# Nanobody design against a zinc ribbon protein

The target was a zinc ribbon domain-containing protein from Raoultibacter timonensis.

Target sequence, possibly a single domain: MTDLIMCQSCGMPLTDESRGTEADGSPSADYCSFCYQNGSFTQDLTMHEMLEINLQYIDQWNESIDTPMTVDEARAMLETVMPTWKRWQS

Starting nanobody, numbered sequentially along the chain: EVQLVESGGGLVQTGGSLRLSCTASGSSFRLYSMGWYRQVPGTQYELVAGISFIALTAYEDSVKGRFTISRDNAKNTLYLQMNSLKPEDTGMYYCAGRNVKTNEESWGQGTQVTVSS

Here is the predicted structure of the unmutated complex.
Amino acid sequence: MTDLIMCQSCGMPLTDESRGTEADGSPSADYCSFCYQNGSFTQDLTMHEMLEINLQYIDQWNESIDTPMTVDEARAMLETVMPTWKRWQS
Amino acid sequence: EVQLVESGGGLVQTGGSLRLSCTASGSSFRLYSMGWYRQVPGTQYELVAGISFIALTAYEDSVKGRFTISRDNAKNTLYLQMNSLKPEDTGMYYCAGRNVKTNEESWGQGTQVTVSS
Repeated sequence: MTDLIMCQSCGMPLTDESRGTEADGSPSADYCSFCYQNGSFTQDLTMHEMLEINLQYIDQWNESIDTPMTVDEARAMLETVMPTWKRWQS
Repeated sequence: EVQLVESGGGLVQTGGSLRLSCTASGSSFRLYSMGWYRQVPGTQYELVAGISFIALTAYEDSVKGRFTISRDNAKNTLYLQMNSLKPEDTGMYYCAGRNVKTNEESWGQGTQVTVSS
């Protein structure tokens, strides 16, 4: 019921406010509203394009952690994890 | 696998502040997306604030601008800074995490936050 679930496209935490929508308007179980609206993805991106978009926010991420990540560290973590997310599994 | 222990709850007056901490044991904390859940008596658990393994954050609308989630991977610690507290913030606050590779889930035992009018 109340599992911490992150967006299976971009990794954003899923709150009641951040969830995307299915075609019938119901909340998405898997995706945030940034990535997914009305039953479809908002952008037609490759995994690597989404990874680069995530990296553009690294300064904002580093505001929420005491030991900042370098771009190289963040890229390596995303390259390890993102292929396991539902959107990017082939 | 991590074990989570919360601290920092207590009694505070309306308008006050508290800082919750959640310390993780184990070797894989940085692979967890983390969050603070709360349960108000008679309600279901709700995710108040979440922070992904790469520090993407999201908040419920009712706490935006008042609560700040953060993490320190070197100390295996998750924080929640709670400002401008209101009586409706009263509840049991749980630290929780999900391993982003394995989907293994962990929960703390909770810490009580009580906001008096």

All structures and binding effects here, however plausible, were computed rather than measured.

## 1. S52R

The S52R variant was predicted to underperform its parent, the starting nanobody. In CDR2, S52 had packed against target P13, whereas the arginine variant could not be placed on the target with confidence. The long, charged side chain probably did not fit.

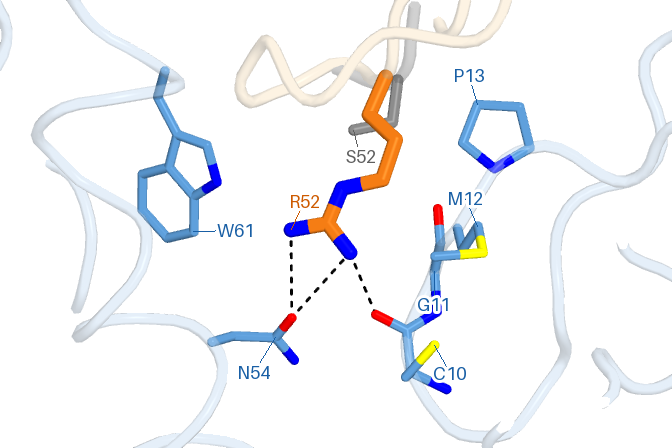
S52R near target M12, P13 and W61, with the old side chain gray, the new one orange and target residues blue. Dashes in these pictures mark polar contacts in a single prediction; the text follows the consensus of the predictions, so the two can differ.

## 2. Y59D

There was reason to expect that Y59D made binding neither stronger nor weaker. At this CDR2 position, both side chains only grazed target T15 and E17, so the ring apparently contributed little. The parent was kept.

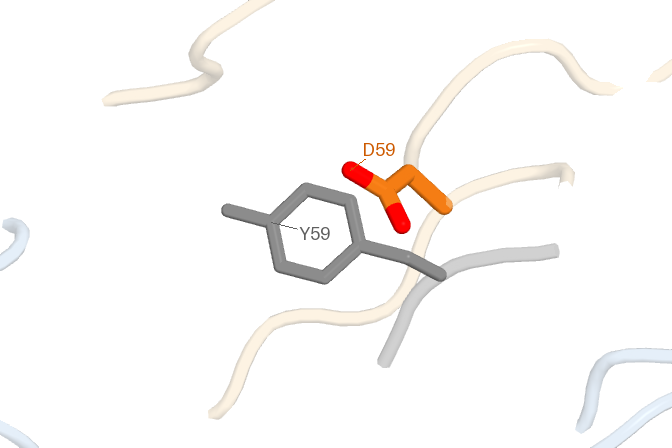
Y59D, with no target residue close enough to be drawn.

## 3. A55G

With A55G, predicted affinity rose, and this variant became the parent. In CDR2, A55 had packed on target W61, while glycine only brushed W61, S64 and I65. Binder I51 gained packing on target S64, suggesting that removing the methyl group let the loop settle closer.

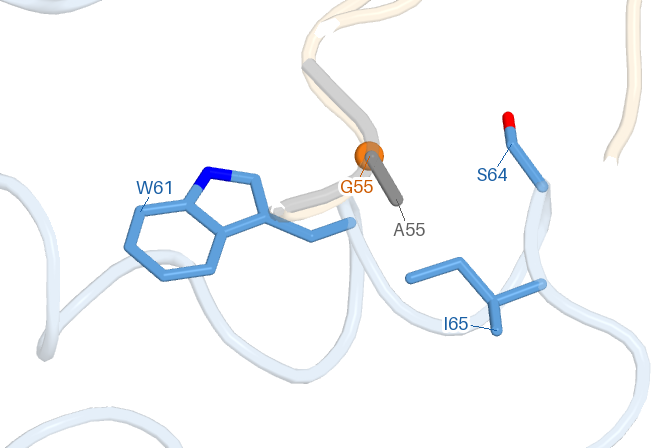
A55G beside target W61, S64 and I65.

## 4. E105Q

The E105Q variant far outperformed the parent in predicted binding and replaced it. In CDR3, E105 had scarcely reached target T2 and D3. Glutamine hydrogen-bonded to the backbone of target T2 and L4 and packed on D3 and L4. Other contacts shifted too, with binder Y59 gaining a backbone hydrogen bond to target T15. Removing a negative charge near the acidic D3 plausibly allowed the closer approach.

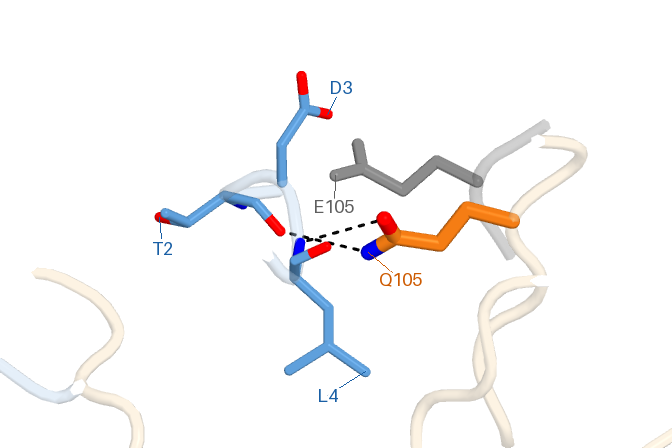
E105Q beside target T2, D3 and L4.

## 5. G55T

G55T was expected to make binding far weaker. Glycine had lain lightly against target W61, S64 and I65, but threonine yielded no reliable model of the complex. Since glycine had also beaten alanine, this position seemed to have little room for a side chain.

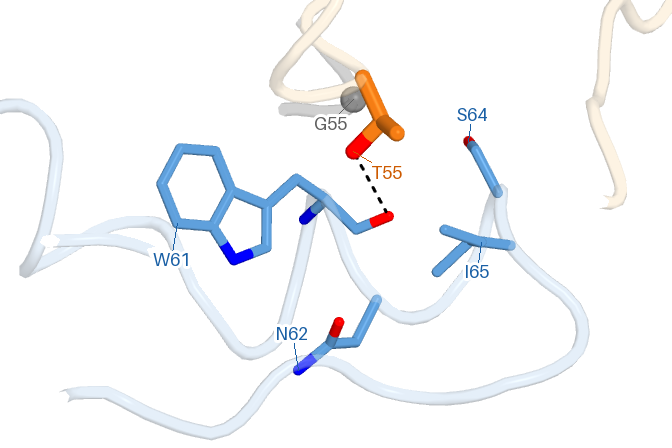
G55T near target W61, N62, S64 and I65.

## 6. I54Y

I54Y lowered the predicted affinity. In CDR2, isoleucine had packed on target N54, M69 and L78. Tyrosine kept these contacts, reached target W61, and hydrogen-bonded to target N54 and the C10 backbone. However, binder F53 lost target W85 and binder L56 lost C10. The larger ring may have unsettled its neighbors, at a cost the new bonds did not repay.

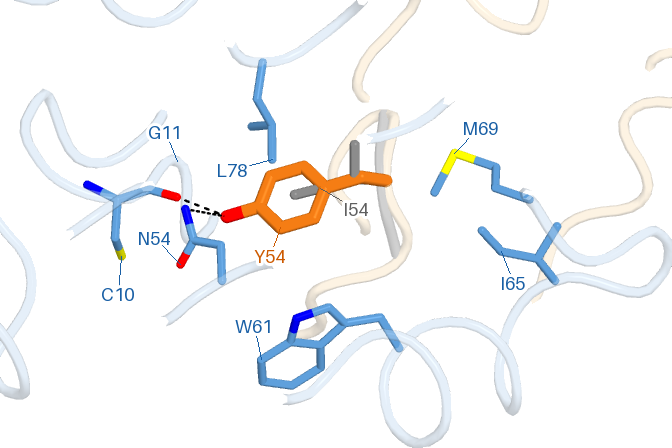
I54Y among target C10, N54, W61, M69 and L78.

## 7. S33G

The S33G variant fell short of the parent in predicted binding. In CDR1, serine had packed on target M6, whereas glycine hardly touched L4 or M6. Deleting the side chain probably left the methionine less well covered.

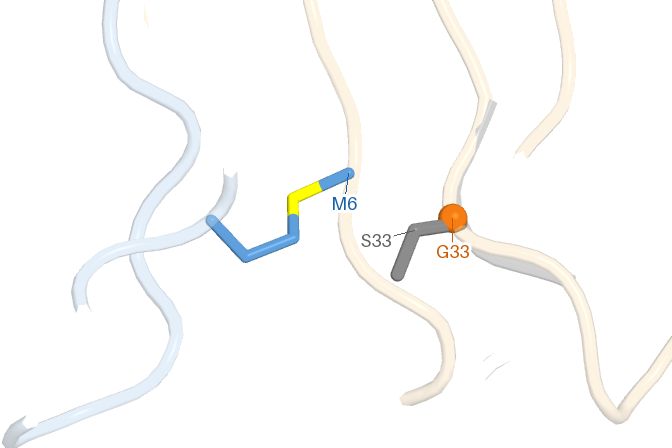
S33G beside target M6.

## 8. S33W

There was reason to expect much weaker binding with S33W. Tryptophan kept serine's contact with target M6 and added W85, but CDR2 contacts rearranged: binder F53 traded target W85 for M69 and L78, binder I54 lost M69, and binder L56 lost C10. The indole seemed to crowd that loop.

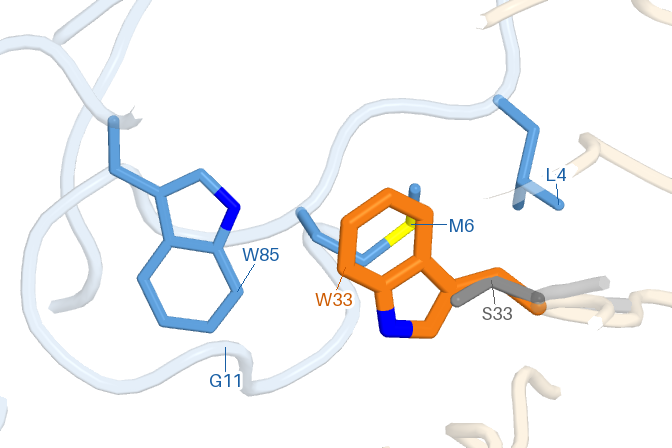
S33W near target L4, M6 and W85.

## 9. T57W

With T57W, computed affinity dropped. In CDR2, threonine had only skirted target M12, P13 and S64. Tryptophan packed on target W61, but binder F53 and L56 lost their contacts with target W85 and C10, respectively. Added bulk again appeared to disturb the existing fit.

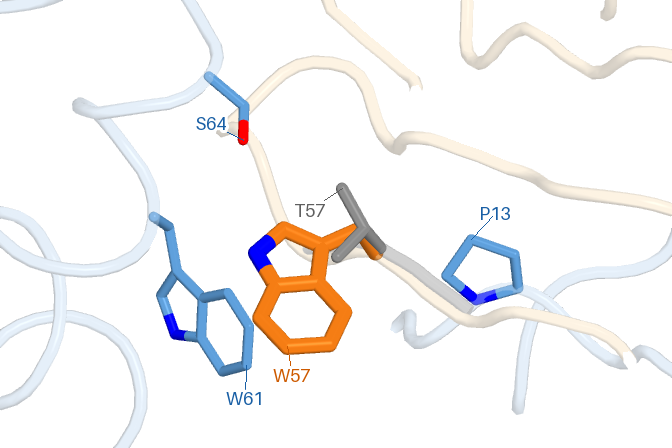
T57W near target P13, W61 and S64.

## 10. F53L

The F53L variant was predicted to bind far less well than the parent. In CDR2, phenylalanine had packed on target M77, V81 and W85, while leucine reached only the first two. Binder Q105 also lost its hydrogen bond to target T2 and its packing on L4. The penalty may have reflected this wider shift more than the missing ring itself.

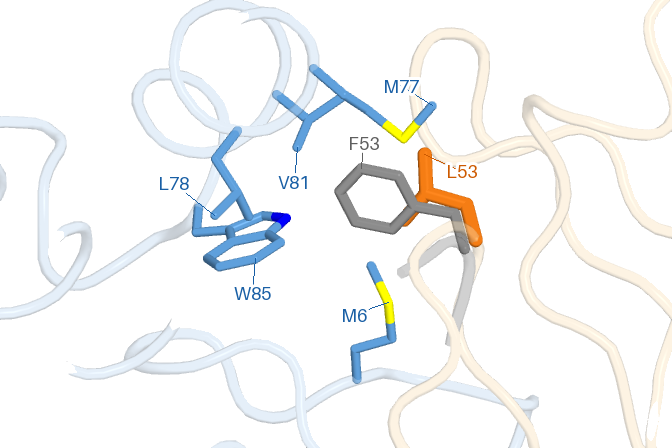
F53L facing target M77, V81 and W85.

## 11. S33N

S33N was expected to strengthen binding, and the variant became the parent. Asparagine packed on target M6, as serine had. Binder R98 gained a salt bridge with target D3 but lost its hydrogen bond to the L4 backbone, and binder F53 lost target W85. These exchanges did not clearly explain the gain, although a modest side chain seemed to suit the space better than glycine or tryptophan.

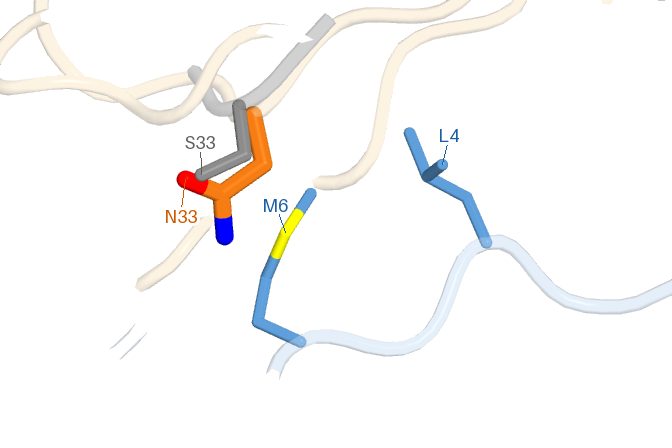
S33N beside target L4 and M6.

## 12. Q105L

Q105L neither raised nor lowered predicted affinity appreciably, so glutamine stayed. Leucine packed on target L4 but gave up glutamine's hydrogen bonds to the T2 and L4 backbone, while binder R98 gained one to the backbone of target D3. The earlier benefit at position 105 therefore probably owed more to removing the charge than to those particular bonds.

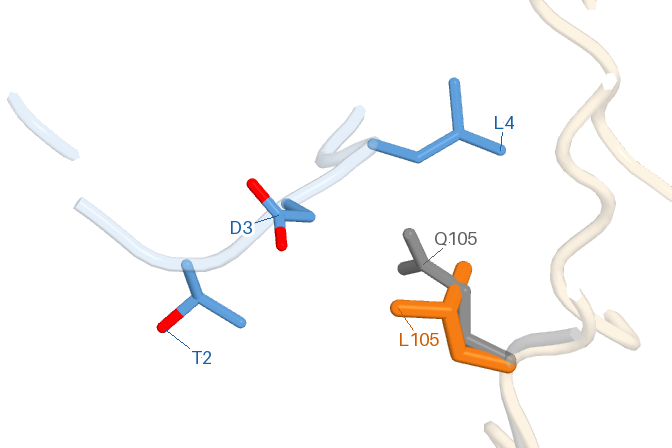
Q105L beside target T2, D3 and L4.

## 13. R98N

The R98N variant trailed the parent in modelled binding. In CDR3, arginine had packed on target D3 and L4 and formed a salt bridge with D3. Asparagine retained only the L4 contact, and binder Q105 lost its bond to target T2 and its packing on L4. A long, positive side chain apparently helped secure the target's acidic N-terminal segment.

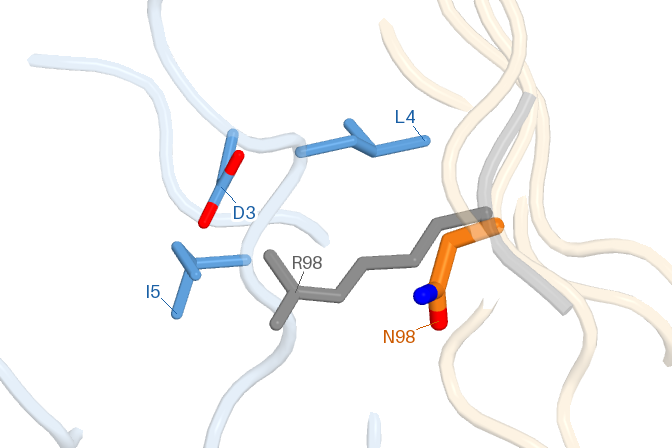
R98N beside target D3, L4 and I5.

## 14. R30N

There was reason to expect about the same binding with R30N, and it was not adopted. Arginine and asparagine alike made only glancing contact with target M77, suggesting that this CDR1 position lay at the rim of the interface.

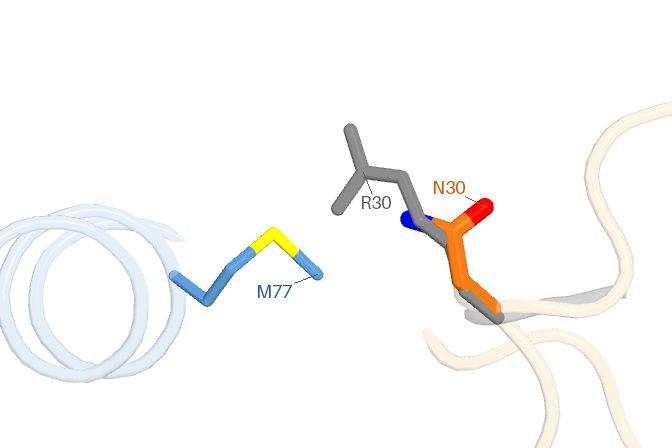
R30N near target M77.

## 15. L56P

With L56P, predicted affinity fell. In CDR2, leucine had packed on target G11, M12 and W61, but proline reached only W61. The shorter side chain covered less of this nonpolar patch, and its ring may also have constrained the loop unfavorably.

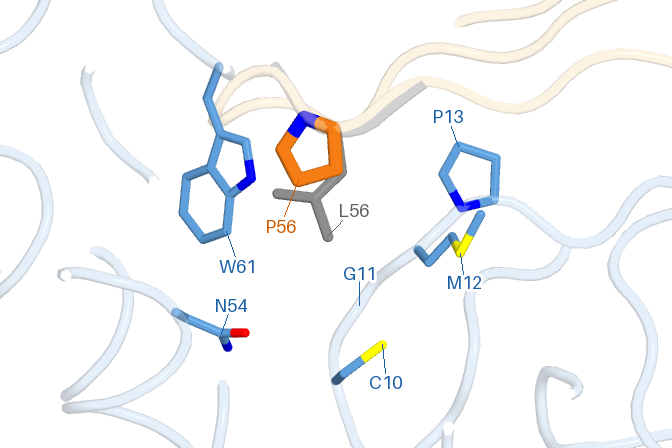
L56P near target G11, M12 and W61.

## 16. A58Q

The A58Q variant was predicted to underperform the parent by a wide margin. At the end of CDR2, alanine had packed on target P13, whereas glutamine barely met P13 and T15. Framework residue Y37 of the binder lost its hydrogen bonds to the backbone of target D3 and L4, and binder N33 moved from target M6 to L4. The longer side chain probably pushed the binder out of position.

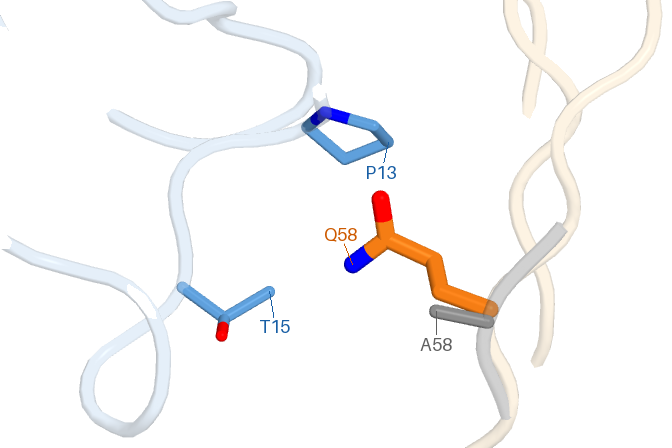
A58Q near target P13 and T15, with the old binder laid onto the new pose.

## 17. F53D

F53D was expected to leave binding about the same, and phenylalanine stayed. Aspartate kept the contact with target M77 but lost V81, while binder I54 gained M77. The contacts did not explain why a charge was tolerated where leucine had fared so poorly. The parents differed, however, and in this one F53 no longer packed on target W85.

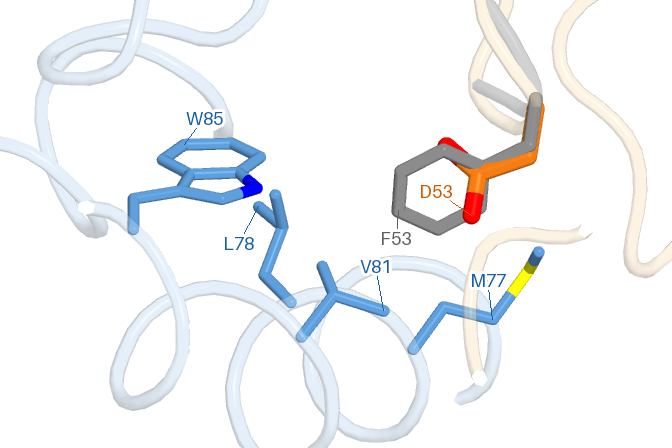
F53D facing target M77, L78, V81 and W85.

## 18. R30W

R30W left computed affinity essentially unchanged, so the parent was retained. Arginine had grazed target M77, and tryptophan did little more against M69 and M77. Charge and size both seemed to matter little here.

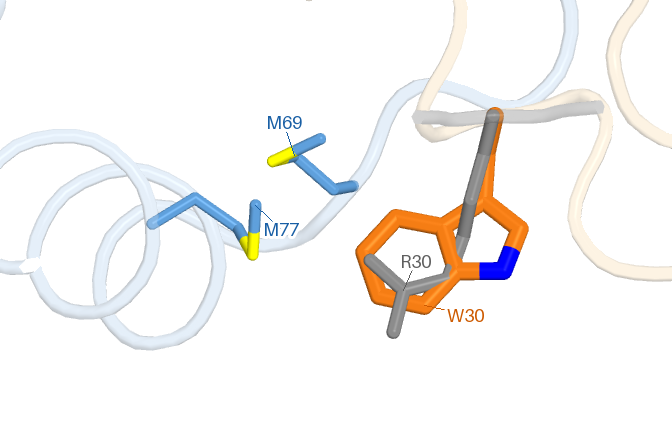
R30W near target M69 and M77.

## What the target wants

The best design was S33N/A55G/E105Q, predicted with a confident interface and far better binding than the starting nanobody.

Final sequence: EVQLVESGGGLVQTGGSLRLSCTASGSSFRLYNMGWYRQVPGTQYELVAGISFIGLTAYEDSVKGRFTISRDNAKNTLYLQMNSLKPEDTGMYYCAGRNVKTNEQSWGQGTQVTVSS

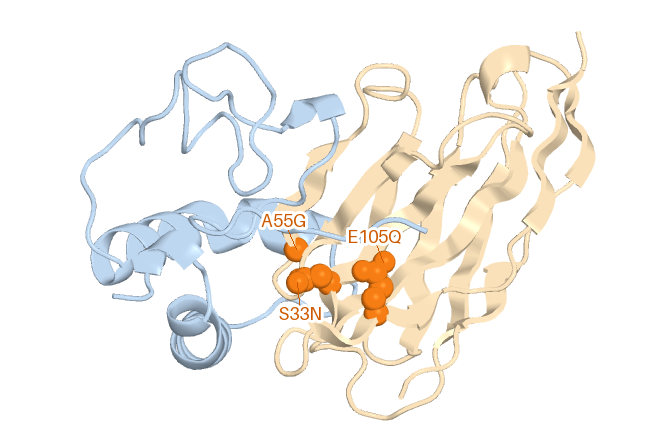
The final complex, with the target pale blue, the binder pale orange and the side chains that differ from the start as orange spheres.

Along the target's N-terminal segment, the predictions favored a positive residue at binder position 98 to pair with target D3, and an uncharged one at 105, where glutamine and leucine served about equally. Binder Y37, never varied, hydrogen-bonded to the backbone of the same segment. Against target M6, asparagine was the best residue tried at binder position 33.

In CDR2, the predictions favored moderate hydrophobic side chains, with binder I54 on target M69 and L78, and binder L56 on target G11, M12 and W61. Small residues were preferred around them: serine at 52, glycine at 55, threonine at 57 and alanine at 58. Binder F53 covered target M77 and V81, though its ring was not consistently required. Binder positions 30 and 59 tolerated the changes tried.

The predictions argued against a negative charge at binder position 105, losing the positive charge at 98, proline at 56 and glycine at 33. Above all, they disfavored added bulk at 33, 52, 54, 55, 57 and 58, even when the larger side chain made new contacts of its own.